Designing a minibinder against ATP synthase subunit delta

The target was the delta subunit of ATP synthase from Eubacteriales, or possibly one domain of it. The site was a mostly helical patch with a hydrophobic middle and polar edges, and the binder was a 76-residue miniprotein. All structures and binding effects here were computed, and none was measured in a laboratory.

Target sequence: MRQTSVNYARVLAELSVPADDLRNAAAMLKGTPALKQMLENPLIPREQKEKVIDRVFPESVRNFLKVACLHERTGQIEEIFECYEEYLRRQDGILRAELTCVTPPSEEQLQGMKKYLCRRYRKNDVTFDIREDASLLGGFILKAGDFEYDYSLDGRLKRLQHKLTRR

Starting binder: MTKEEMLKIAKEEEKIAEKILDSSKDIKERKKYVEALGFIIQIKSKLKEEDVDFDVDNLIDEKFKEIFEFLKKKLE

Modelled complex:
Amino acid sequence: MRQTSVNYARVLAELSVPADDLRNAAAMLKGTPALKQMLENPLIPREQKEKVIDRVFPESVRNFLKVACLHERTGQIEEIFECYEEYLRRQDGILRAELTCVTPPSEEQLQGMKKYLCRRYRKNDVTFDIREDASLLGGFILKAGDFEYDYSLDGRLKRLQHKLTRR
Amino acid sequence: MTKEEMLKIAKEEEKIAEKILDSSKDIKERKKYVEALGFIIQIKSKLKEEDVDFDVDNLIDEKFKEIFEFLKKKLE
């Protein structure tokens, strides 16, 4: 995937283009080859391309498409949209966490864990997969992403230097 | 038909397609007029070239001719 496509996808992110408007724009370009060829044709004046963009596409994508035409990047539009869709999927921001415990946490405890994980990992929400394990003797073990937090009895003794061991 | 006459027709068809697009809400119908608009604009660009051997028939194949006739029916 080209670096220029990543850079333009970042522009789309700064413009906060809704996913539906992105999909509608992509579908229009795919379904209208003559329009796509017109936008890619360097002999056609920029002003004409901009007027067509204003008539055809959702408002949220218009300035992006005009910039892409100005910098002769209309051939990359499909790749740019794919980059931005991947960006949106990553920013969807649901962290999947596995919680192993003797007794399921109260709703207040889960909400506190969710707030901590959302802030720590910059996520919008957390989905807990709760597993009961009586052999734990107490406390819980939390796995989130690549990290594991052991707050069981044995883990608490080991975790007195938690910050030092996480380096 | 002369290059000048073809250019005049293309400009009129462009305006008609633009007016239809401004009032159309149906997605399938909009795609047809967007396609026609893209084709008309490319014809206009070709007609402005200083090519002595310019032949508009080479720009019209079965598909583009269909789009052009579709727009002419809307004009009527």

In the starting model, the binder's second helix laid Val34, Leu37 and Ile41 against a surface that included the target's Met28, Leu35, Met38, Ile44, Val52 and Val56. From the first helix, Glu18 and Asp22 formed salt bridges with the target's Arg55. Each design was made from the best so far, the incumbent, and compared with it.

I20L came out ahead in the prediction and became the incumbent. Neither side chain kept steady contact with the target, and the binder's Arg30 lost a hydrogen bond to the backbone of target Arg55, so the contacts did not explain the gain. Leucine favors helices more than isoleucine does, which may have helped the first helix.

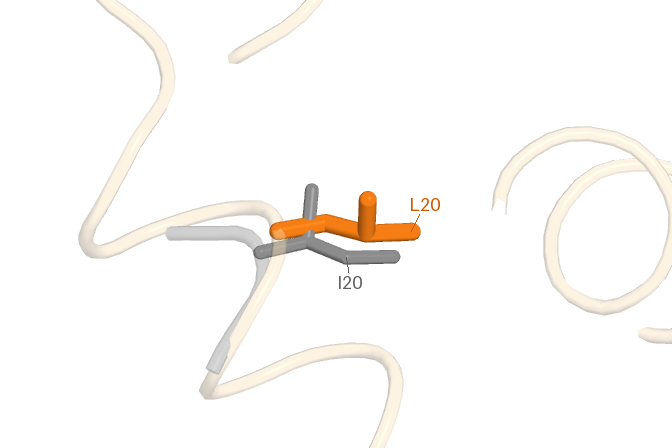
I20L, with no target residue near enough to draw; close-ups show old side chains in gray, new ones in orange and target residues in blue. Each close-up shows one of several predicted models, with close polar atoms joined by dashes; the discussion ignores those that don't recur across predictions.

D22Q sent computed binding sharply down and was dropped. Asp22 had formed a salt bridge with the target's Arg55, whereas the glutamine variant could not be placed reliably on the target. Glutamine is longer and uncharged, so the lost charge pair was the likely cause.

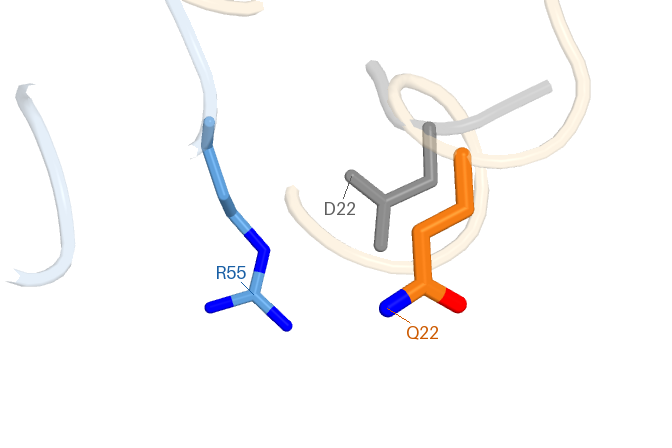
D22Q laid onto the earlier design's pose, with target Arg55.

E14D+E18R+Q42R ranked far lower and was discarded. Glu14 had only grazed the target's Gln48, but Glu18 had paired with Arg55, and Gln42 had hydrogen-bonded to the backbone of Ala34 while resting against Gln37 and Met38. No convincing complex emerged. Putting a positive charge opposite Arg55 was a plausible culprit, though the edits were not separated.

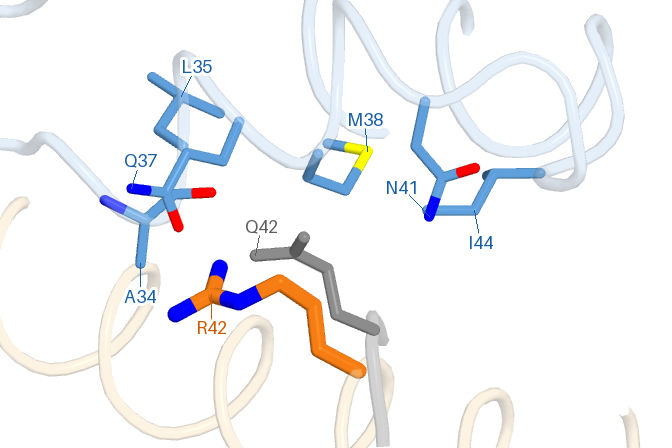
Q42R overlaid on the earlier design's pose, with target residues including Ala34, Gln37 and Met38.

E14M+E18D+S45Q was predicted to be severely damaging, and the incumbent stayed. Ser45 had lain lightly against the target's Leu43 and Ile44, and the variant's position was too uncertain to read new contacts. Asp18 kept the negative charge but may have been too short to reach Arg55. The new side chains at 14 and 45 could also have been responsible.

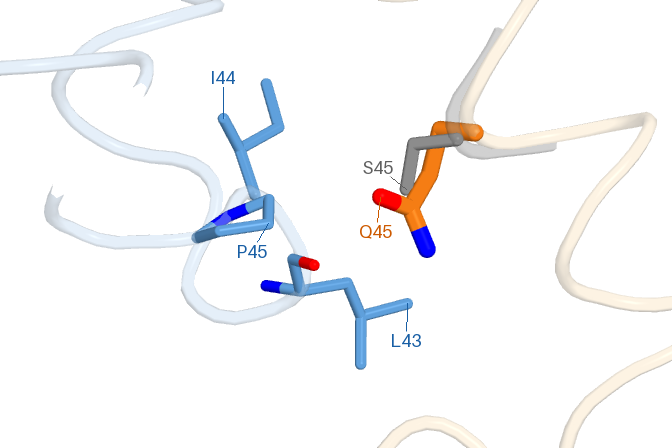
S45Q with target Leu43, Ile44 and Pro45.

K31M+Q42N+K44Q ranked higher, and all three edits were carried forward. On the second helix, Met31 kept the lysine's contacts with the target's Met28 and Thr32 and also reached Ala27, as might suit an uncharged, flexible chain on a largely nonpolar patch. Asn42 held on to the Ala34 backbone and Met38, trading contact with Gln37 for a hydrogen bond to Asn41. Gln44, like the lysine, only skimmed Gln48.

Elsewhere, the binder's Asp22, Ser45 and Glu49 settled against target Arg55, Ile44 and Leu43, respectively, while Ile41 lost its contact with Gln48. No single edit could be credited with the gain.

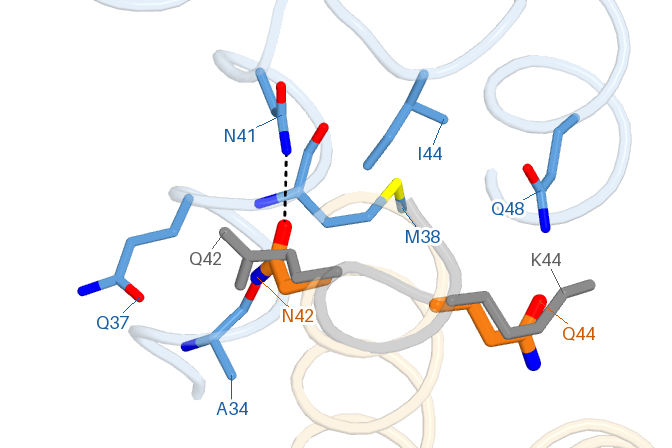
Q42N and K44Q with target residues including Ala34, Met38, Asn41 and Gln48.

V34A was predicted to be tolerated, with no gain to justify keeping it. Valine had nestled among the target's Met28, Thr32, Leu35 and Val56, and alanine reached only Met28 and Val56. The binder's Arg30 bonded to the Arg55 backbone and Ile41 regained Gln48, while Asp22 lost its close fit against Arg55. Such small adjustments may have offset the missing bulk.

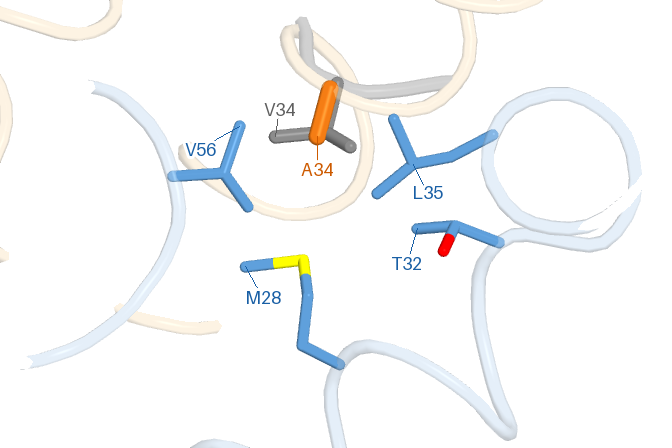
V34A with target Met28, Thr32, Leu35 and Val56.

R30Q came out behind in the prediction and was set aside. In the incumbent, Arg30 hydrogen-bonded to the backbone of the target's Val56. Gln30 made no lasting contact, and renewed contact between binder Ile41 and target Gln48 did not make up the difference. Arginine's reach and positive charge probably suited the backbone carbonyls at the end of that target helix.

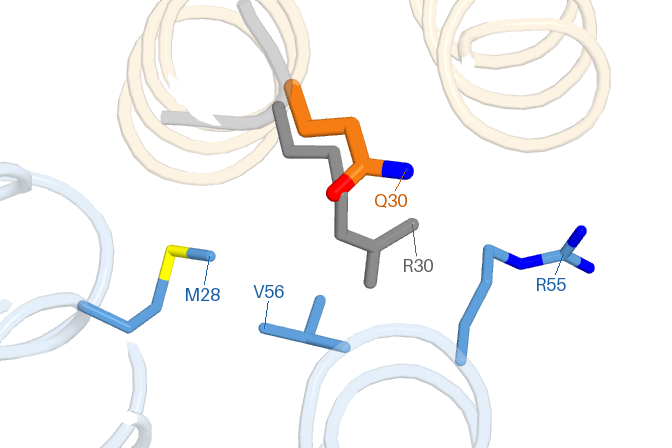
R30Q with target Met28, Arg55 and Val56.

L21K was predicted to destabilize the complex greatly and was not kept. Leu21, on the first helix, had leaned on the target's Arg55, and with lysine there the binder found no dependable placement. The edit probably replaced a nonpolar support for the arginine with a repelling charge, and it may also have disturbed the binder's own packing.

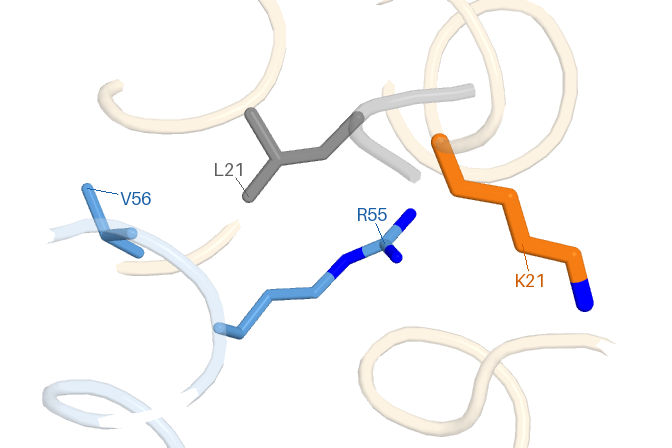
L21K with target Arg55 and Val56.

E14Q left computed binding about level, so the incumbent stood. Both side chains merely brushed the target's Gln48. Unlike the charge at 22, the one at 14 seemed dispensable.

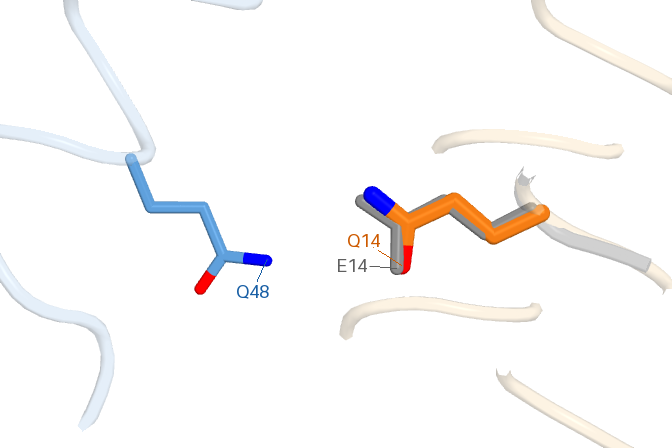
E14Q with target Gln48.

S45A ranked about the same and was not adopted. Alanine gave up the serine's hydrogen bond to the target's Asn41 but still sat against Ile44. The hydroxyl therefore appeared to add little beyond what a small side chain provided.

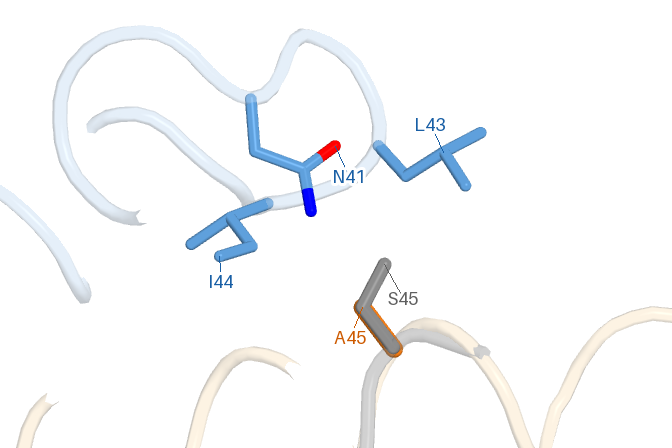
S45A with target Asn41, Leu43 and Ile44.

V34A+F39Y+S45A made no clear difference in the prediction and was left behind. The binder's Ala34 now touched only target Val56, Ala45 stayed against Ile44, and Tyr39 grazed the target's Ala34 just as phenylalanine had. Binder Arg30 and Glu35 gained hydrogen bonds to the backbones of Arg55 and Leu35, respectively, while Leu21 and Asp22 no longer pressed against Arg55. The interface seemed able to absorb both alanines at once.

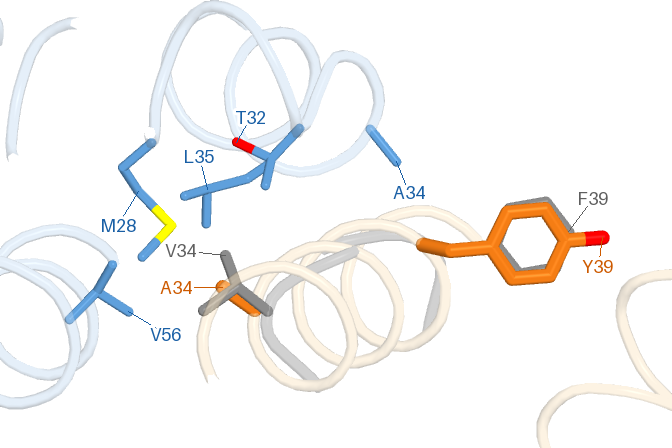
V34A and F39Y with target Met28, Thr32, Ala34, Leu35 and Val56.

E13L was predicted to be advantageous and became the incumbent. Neither residue at this first-helix position contacted the target consistently, so the interface offered no explanation. Leucine may have improved packing within the binder.

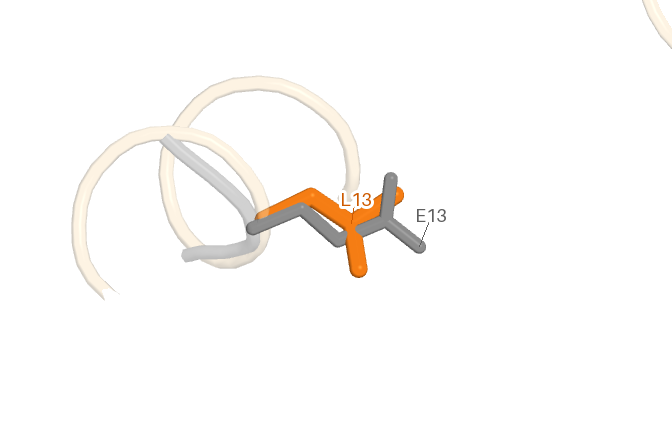
E13L, with no target residue close enough to show.

With M6F+E14Q+K28E, computed binding held roughly steady, and none of the edits was retained. Binder positions 6 and 28 had no sustained target contact before or after, and Gln14 again only skirted Gln48. A hydrogen bond from the binder's Asn42 to the target's Asn41, absent from the incumbent's model, reappeared without evident benefit.

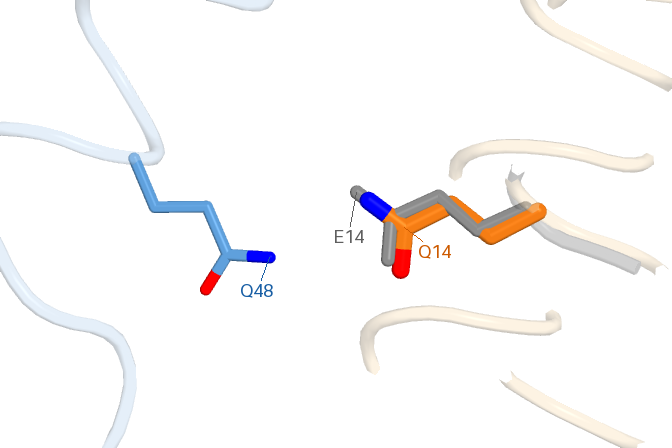
E14Q with the target's Gln48.

N42D ranked lower, and asparagine stayed. Asn42 had hydrogen-bonded to the backbone of the target's Ala34 and rested on Met38, while Asp42 lost both contacts and bonded to Asn41 instead. The two side chains are nearly the same shape, but aspartate is charged and lacks the amide NH₂. That suggested the position needed a donor for a backbone carbonyl, or that a charge was unwelcome beside Met38.

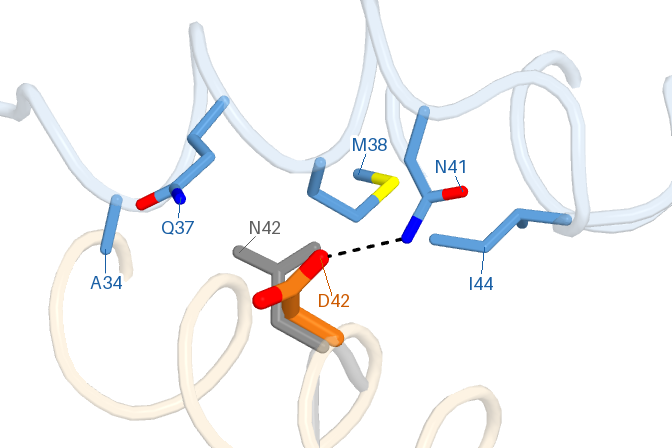
N42D with target Ala34, Gln37, Met38, Asn41 and Ile44.

E35F+L37H+S45K fell far behind in the prediction and was rejected. Glu35 had lain against the target's Thr32 and Ala34 and bonded to the Ala34 backbone, Leu37 had covered Val52, and Ser45 had met Asn41 and Ile44. The variant gave no trustworthy bound arrangement. Phenylalanine could not make that hydrogen bond, histidine brought polarity to a hydrophobic contact, and lysine added bulk and charge, so any of them could have contributed.

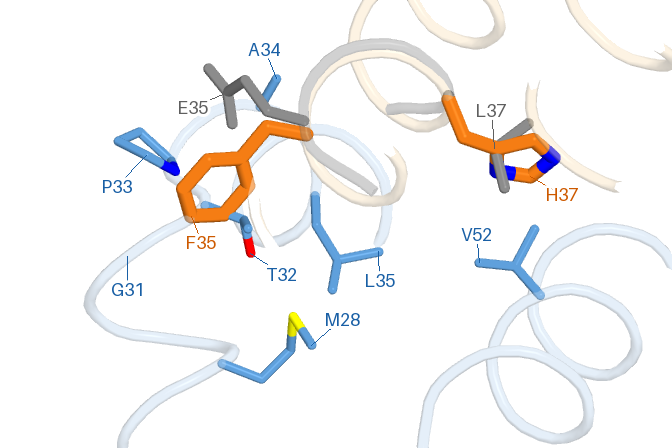
E35F and L37H laid onto the earlier design's pose, with target residues including Thr32, Ala34 and Val52.

The best design overall carried E13L+I20L+K31M+Q42N+K44Q. It ranked far higher than the start in the prediction, and its interface was modelled with confidence.

Final binder: MTKEEMLKIAKELEKIAEKLLDSSKDIKERMKYVEALGFIINIQSKLKEEDVDFDVDNLIDEKFKEIFEFLKKKLE

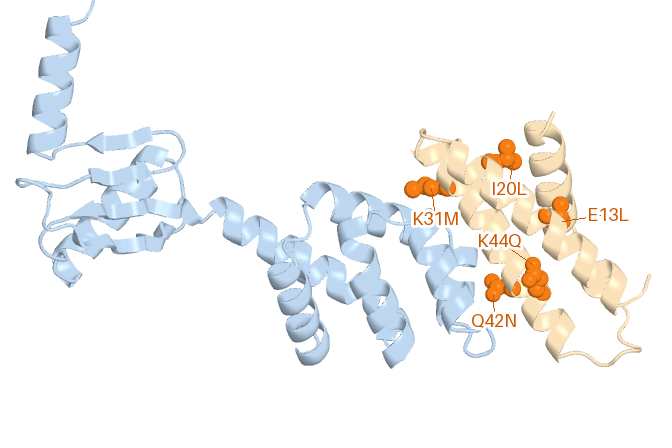
The final complex, with the target in pale blue, the binder in pale orange and side chains that differ from the start as orange spheres.

The predictions favored surrounding the target's Arg55 with acidic side chains at binder positions 18 and 22 and a nonpolar leucine at 21. They also favored Arg30 reaching the nearby target backbone, and a neutral amide at 42 bonding to the backbone of target Ala34. Between these polar anchors, the best model placed binder Met31, Val34, Leu37 and Ile41 on the hydrophobic surface, with Glu35 bonding at its edge, although the individual value of most of these went untested. Alanine sufficed at 34 and 45, as did glutamine at 14. Away from the interface, leucine was preferred at 13 and 20.

The changes the predictions argued against were neutralizing Asp22, putting lysine at 21, shortening Arg30 to glutamine and placing aspartate at 42. Replacing Glu18, Glu35 or Leu37, or enlarging Ser45, also looked risky, but that evidence came only from combined edits.